# Nanobody design review: a Gemmatimonadota carrier domain

The target is a carrier domain-containing protein from Gemmatimonadota.

Target sequence: MAGTESRLRALINEHLDLGREPSLDGGFAESGVSSVDAVAFMRIVEREFDVSIPPEDCGKIATFGELVAHLDSKIG

Starting nanobody, numbered sequentially: QLQLVESGGGLVQAGGSLRLSCTASGSPHTMGWFRQGPGKEREFVAVIDVKSGSTYYVDSVKGRFTISRDNAKNTLYLQMNSLKSEDTAVYYCAALTEGGFWFDYWGKGTRVTVSS

Co-folded model of the target and the binder:
């Protein structure tokens, strides 16, 4: 069974087409993803993991690595 | 810092139309609309990139809702046509600033009620 990081990397590869392996220390802007595409991608993530990201958590998620940690805490 | 004020909500019959407005006190990179129906979680409706004009919509509103922006007035709009009872919700204007990972500025919301 694939873990949260592996599942997220698969979504990134399928939906964002970065042309390279994304750094988990970076976010959408560092990866060259437009803001509209970033919003669309986050909806895919929320659907895949069956979660929502409440406003109080917004300041805690600035990178893909932090997103992995947040998703891990939700799926548990 | 960035303030968002929604208006235009109200009571409308199914099949009707309504236009929501959102005035921003700054110049966010991306703006959007979310909604929360009775007893439901907040859900995404539409987003627009302020600079390029690119848009994205949730499937349930495609063809019925149009997001747009008047750059001169710094105002975001949501034109809602062919309204259905499931569109009943509090609608929130939201903004994503440069470098943000997720929407971190929200209005207080405006209520839309669609009667059958």
């Amino acid at each position: 069974m694939a873990g949260t990081e592996s599942r997220l990397r698969a979504l990134i590869n399928e939906h964002l087409d970065l042309g390279r392996e994304p750094s988990l220390d970076g976010g959408f802007a560092e990866s060259g993803v437009s803001s509209v595409d970033a919003v669309a991608f986050m909806r895919i993530v929320e659907r895949e993991f069956d979660v929502s990201i409440p406003p109080e958590d917004c300041g805690k998620i600035a990178t893909f690595g932090e997103l992995v940690a947040h998703l891990d805490s939700k799926i548990g | 810092q960035l303030q968002l004020v929604e208006s235009g909500g109200g009571l409308v019959q199914a099949g009707g139309s309504l236009r929501l407005s959102c005035t921003a006190s700054g110049s966010p990179h991306t703006m959007g609309w979310f909604r929360q129906g009775p007893g439901k979680e907040r859900e995404f409706v539409a987003v627009i990139d302020v600079k390029s004009g690119s848009t994205y919509y949730v499937d349930s509103v495609k063809g019925r809702f149009t997001i747009s922006r008047d750059n001169a007035k710094n105002t975001l709009y949501l034109q809602m046509n062919s309204l259905k009872s499931e569109d009943t919700a509090v609608y929130y204007c939201a903004a994503l600033t440069e470098g943000g990972f997720w929407f971190d500025y929200w209005g207080k919301g405006t209520r839309v009620t669609v009667s059958s």

Every structure and every change in binding described here is a prediction, not a measurement.

## The CDR2 region

Trial 1 applies D49W+S54F to the starting design, the initial baseline. Binder Asp49 hydrogen-bonds to target Ser35, and binder Ser54 grazes target Val36. The pair seems to hurt predicted binding badly and is dropped. No reliable complex emerges; the lost hydrogen bond or the added bulk could be responsible.

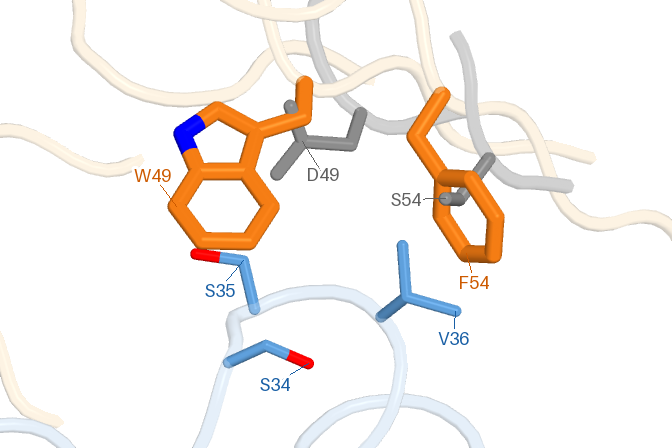
D49W+S54F near target Ser34, Ser35 and Val36, with old side chains gray, new ones orange and target residues blue. Each close-up shows one of several predicted models, with close polar atoms joined by dashes; the text goes by what most predictions agree on, which may be fewer bonds.

## The CDR3 aromatics

Trial 2 is W102Y, at a tryptophan lying against target Met42 and Cys58. If tested, it should come out ahead, and it becomes the baseline. The tyrosine meets target Cys58 and Gly59, and the nanobody shifts, bringing its Phe34, Glu41 and Val47 against target Pro55, Pro54 and Val36, respectively. The smaller ring may let the framework settle closer, although binder Thr30 loses its hydrogen bond to target Ser35.

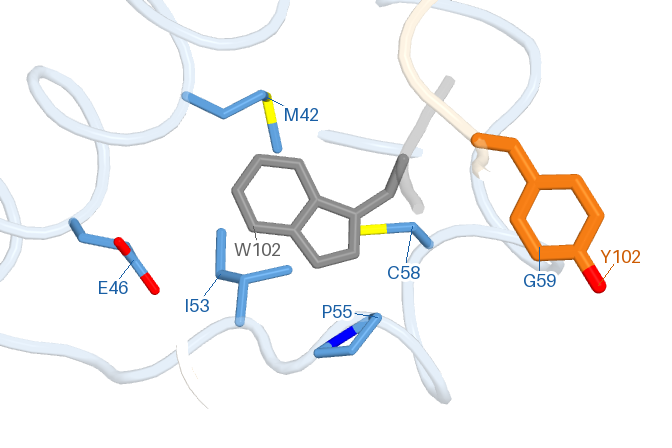
W102Y with target Met42, Pro55, Cys58 and Gly59.

Trial 3, F103I, replaces a ring resting on target Val39. Here predicted binding gets worse, so the phenylalanine stays. Isoleucine only brushes target Pro55, and a new salt bridge from binder Arg42 to target Glu56 apparently cannot repay the lost hydrophobic packing.

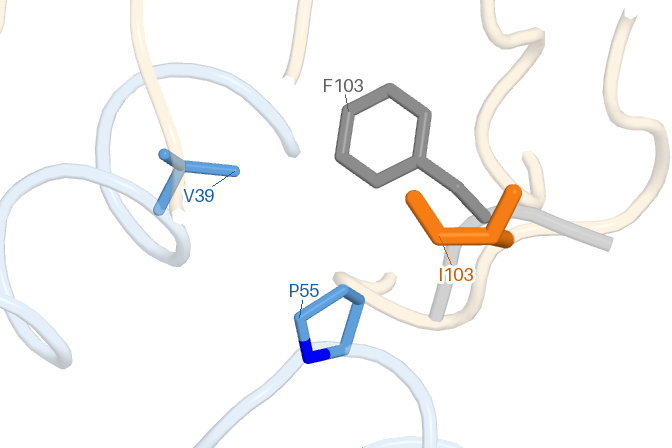
F103I with target Val39 and Pro55.

## Along the target helix from Ser35 to Arg43

Trial 4 is Y56I+G100D. Binder Tyr56 lies on target Ala40 and Arg43, while the backbone of binder Gly100 hydrogen-bonds to target Ser35. The combination strongly disfavors modelled binding and is discarded. With no dependable structure, this trial cannot separate the removed ring from the added charge.

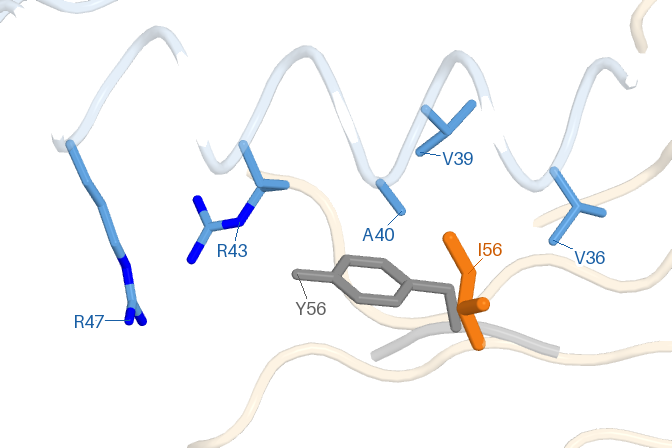
Y56I with target Val36, Val39, Ala40, Arg43 and Arg47.

Trial 5, G100F, gives that same glycine a large side chain. It seems to hurt computed binding and is not kept. The backbone bond survives, and the ring reaches target Phe28, Ala29 and their neighbors. However, binder Thr30 and Leu96 leave target Ser35, and binder Phe101 leaves target Val39, suggesting that the ring gains its contacts by displacing useful ones.

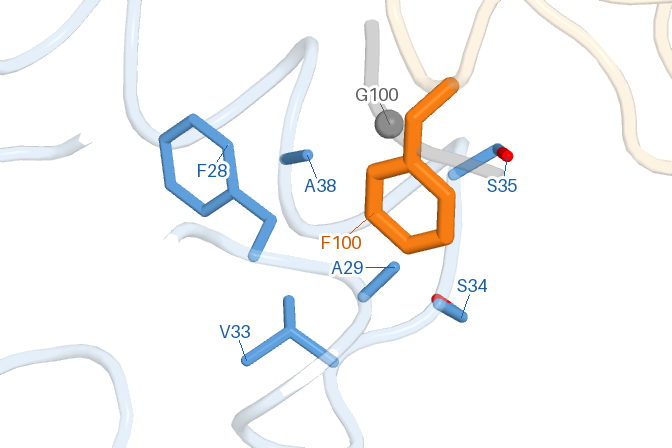
G100F with target Phe28, Ala29, Ser35 and Ala38.

Trial 6, T55I+Y56V, changes a threonine skimming target Val36 and the tyrosine on target Ala40 and Arg43. It is expected to fall behind the baseline, which stands. Binder Ile55 remains peripheral, while binder Val56 touches target Val36 and Ala40 but misses Arg43. Valine may be too short to cover the arginine.

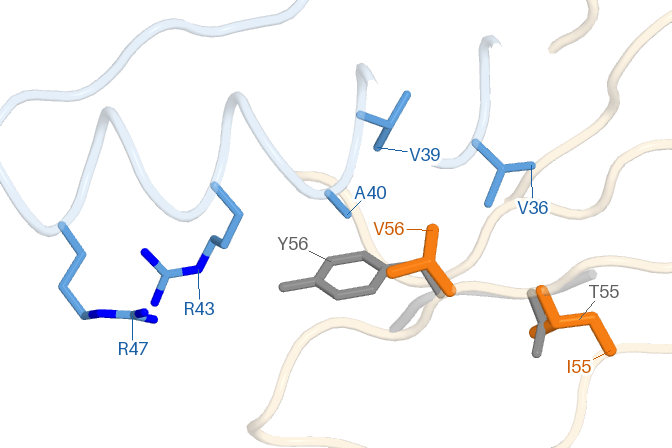
T55I+Y56V with target Val36, Ala40 and Arg43.

Trial 7, T55M, alters only the threonine beside target Val36. Predicted binding stays about where it was, and the baseline is unchanged. Methionine makes equally little contact, which probably explains the indifference.

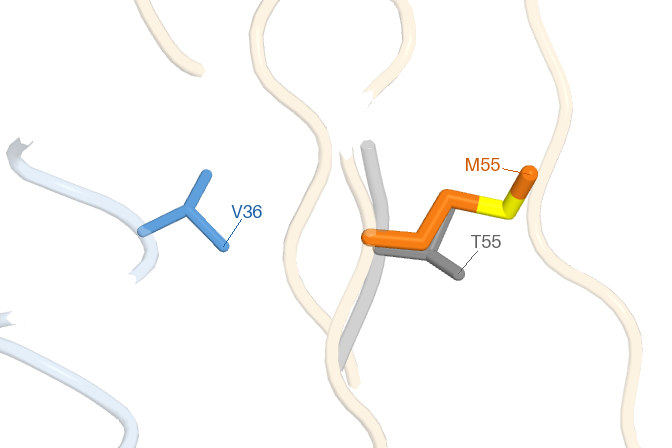
T55M beside target Val36.

Trial 8, V47I, enlarges a valine nestled against target Val36 and Val39. The mutation disfavors binding in the model and is set aside. Isoleucine keeps both partners, but the nanobody moves, losing contacts with target Pro54 and Pro55 and a salt bridge from binder Asp59 to target Arg47. Even one extra carbon appears to crowd this spot.

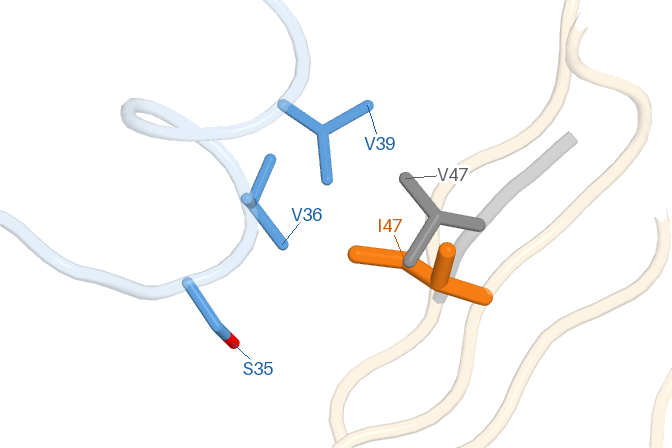
V47I with target Ser35, Val36 and Val39.

## The hydrophobic patch and its neighboring helix

Trial 9 is F101I, at a ring surrounded by target Phe28, Ala38, Val39, Met42, Cys58 and Ile61. It seems to help predicted binding and joins W102Y in the baseline. Isoleucine touches the same residues, so the contacts alone do not explain the gain. A compact, branched side chain may fit this nonpolar patch more comfortably.

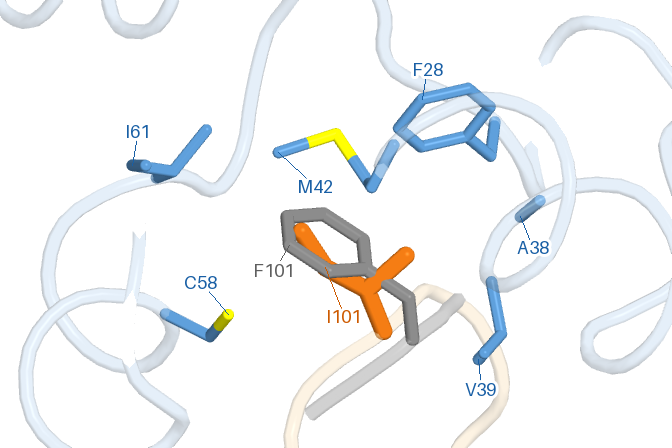
F101I among target Phe28, Ala38, Val39, Met42, Cys58 and Ile61.

Trial 10 makes Y56I alone, removing the ring from target Ala40 and Arg43. If tested, it should come out far behind the baseline, and it is dropped. No credible binding arrangement is found. This mutation could thus account for trial 4 without G100D, and together with trial 6 it suggests that branched aliphatic side chains substitute poorly for a flat ring here.

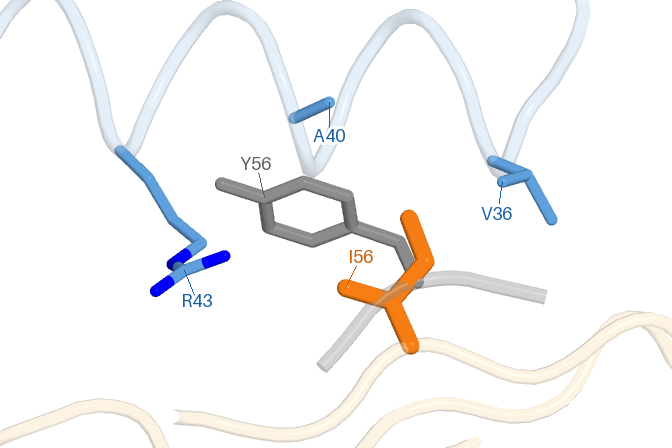
Y56I with target Val36, Ala40 and Arg43.

## CDR3 and the contacts around target Ser35

Trial 11, G100P+Y102A, changes the glycine bonded to target Ser35 and the tyrosine on target Cys58 and Gly59. Computed binding weakens, and neither mutation is kept. Proline preserves the backbone bond and touches target Phe28, but alanine hardly reaches the tyrosine's partners, and binder Ile101 loses target Ile61. Either the missing ring or a stiffer loop could be the cause.

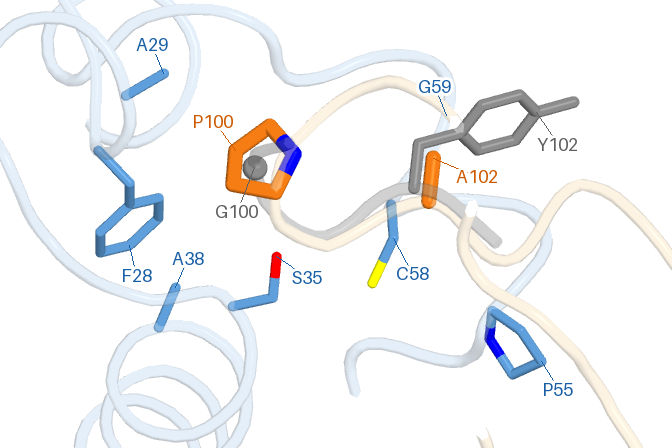
G100P+Y102A with target Phe28, Ser35, Cys58 and Gly59.

Trial 12 is G99A+F103V, at a glycine just touching target Ser35 and the ring on target Val39. The pair is predicted to disfavor binding, leaving the baseline in place. Binder Ala99 forms a backbone hydrogen bond with target Ala29, and binder Thr97 and Glu98 gain bonds to target Ser35. Valine, however, finds no lasting partner. As in trial 3, new polar contacts seem not to offset lost packing, though neither mutation is isolated.

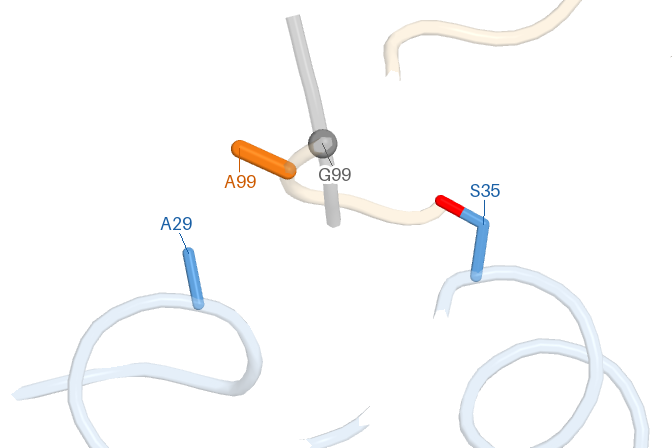
G99A with target Ala29 and Ser35.

Trial 13, T30I+L96F, enlarges two residues that both lean on target Ser35. It seems to hurt modelled binding severely and is discarded. No trustworthy complex results, so crowding around the serine is only a plausible guess.

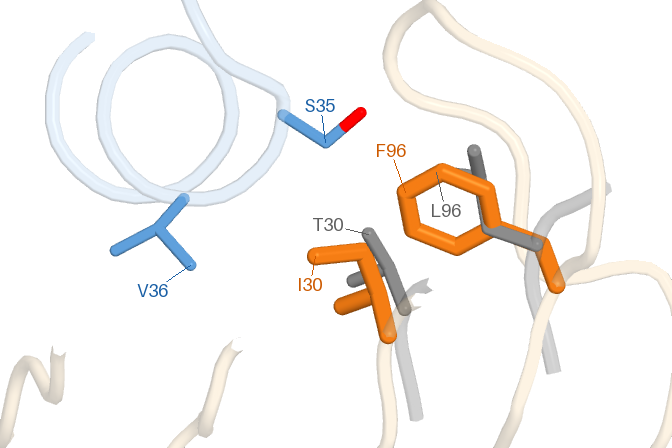
T30I+L96F with target Ser35 and Val36.

Trial 14, P28T+I101F, changes a proline with no stable target contact and the isoleucine in the hydrophobic patch. It is expected to trail the baseline and is not adopted. Threonine also stays clear of the target, and the restored ring keeps the patch contacts except target Val39. Given trial 9, the reversal at binder position 101 is the likelier cause.

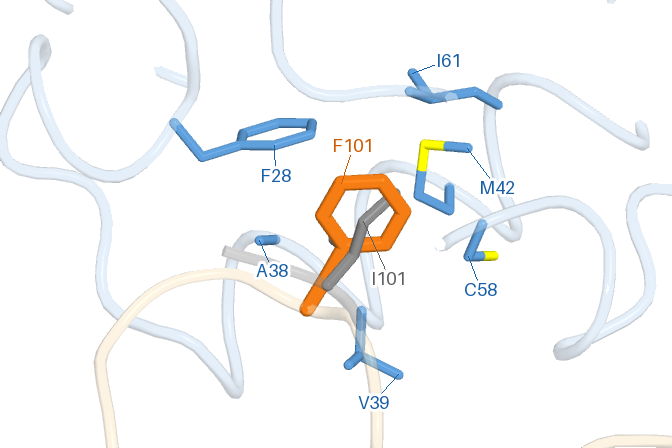
I101F among target Phe28, Ala38, Val39, Met42, Cys58 and Ile61.

## The helix face around target Val39

Trial 15, F103M, puts a flexible chain in place of the ring on target Val39. Predicted binding gets much worse, and phenylalanine is retained. There is no reliable structure to inspect, but the methionine, isoleucine and valine variants together suggest that this position needs the ring's shape as well as its hydrophobicity.

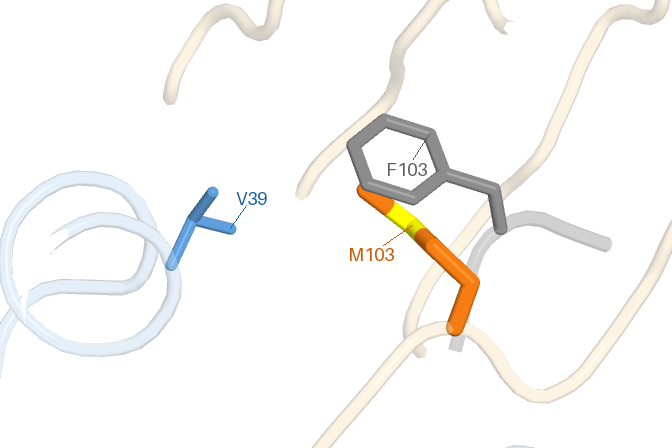
F103M with target Val39.

Trial 16, V47M, lengthens the valine against target Val36 and Val39. It strongly disfavors computed binding and is rejected. The complex cannot be placed with confidence, but the result agrees with V47I in pointing to limited room.

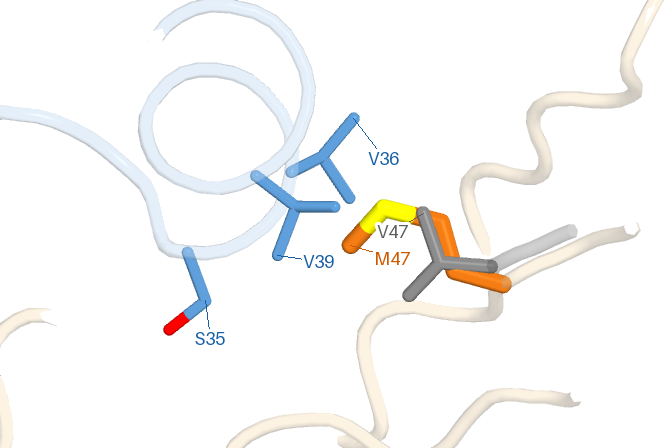
V47M with target Ser35, Val36 and Val39.

Trial 17, Y56F+D104P, changes the tyrosine on target Ala40 and Arg43 and an aspartate with no persistent target contact. The pair seems to help predicted binding and enters the baseline. Phenylalanine keeps both partners, so the hydroxyl looks dispensable. Proline makes no steady contact either, though it might stabilize CDR3. The contacts do not reveal which mutation brings the gain.

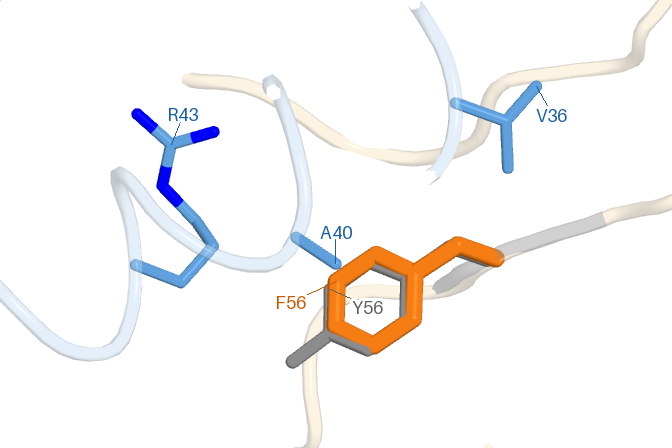
Y56F with target Val36, Ala40 and Arg43.

## The surface at target Cys58 and Gly59

Trial 18, Y102T, shrinks the tyrosine covering target Cys58 and Gly59. If tested, it should come out behind the baseline, so tyrosine stays. Threonine touches target Gly59 and hydrogen-bonds to the backbone of target Cys58, which is probably worth less than a ring lying over both.

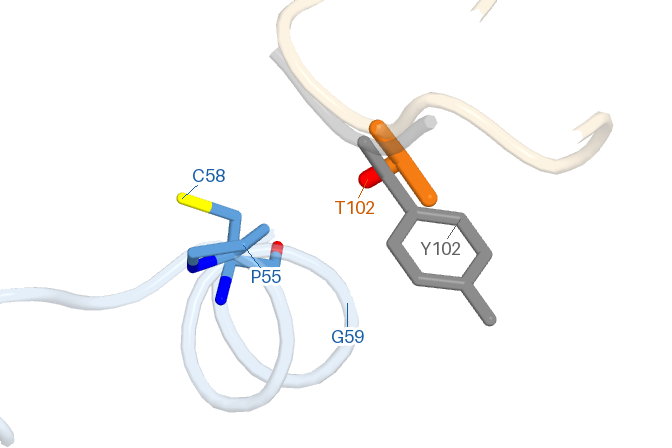
Y102T with target Pro55, Cys58 and Gly59.

## The whole interface

The best design carries Y56F+F101I+W102Y+D104P. It is predicted to bind far better than the start, with moderate confidence in the modelled interface.

Final sequence: QLQLVESGGGLVQAGGSLRLSCTASGSPHTMGWFRQGPGKEREFVAVIDVKSGSTFYVDSVKGRFTISRDNAKNTLYLQMNSLKSEDTAVYYCAALTEGGIYFPYWGKGTRVTVSS

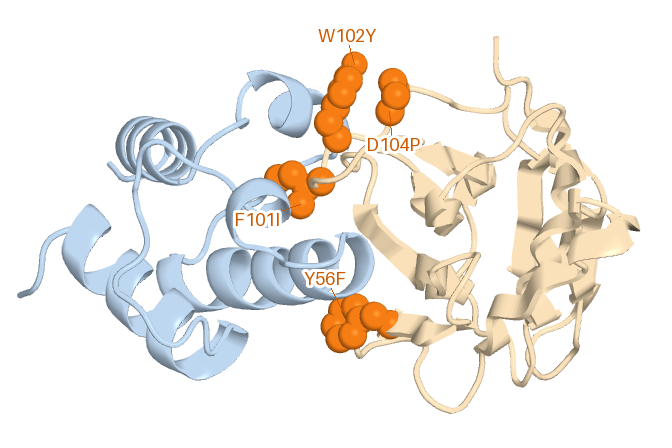
The final complex, with the target pale blue, the binder pale orange and side chains that differ from the start as orange spheres.

The predictions favor a largely hydrophobic interface with closely matched side-chain sizes. At binder position 101, isoleucine suits the patch formed by target Phe28, Ala38, Met42, Cys58 and Ile61 better than phenylalanine does. Elsewhere the binder does best with rings: Phe103 on target Val39, phenylalanine or tyrosine at 56 over target Ala40 and Arg43, and Tyr102 on target Cys58 and Gly59, where both tryptophan and threonine fare worse.

They also favor keeping binder Val47 small against target Val36 and Val39, and retaining binder Thr30, Leu96 and Gly100 around target Ser35. Binder Phe34, Arg42 and Trp106 meet target Pro55, with the arginine also pairing with target Glu56, but these positions remain untested. The changes to avoid are added bulk at binder position 47 or around target Ser35, and loss of the rings at binder positions 56, 102 and 103, even when new hydrogen bonds or salt bridges appear in exchange.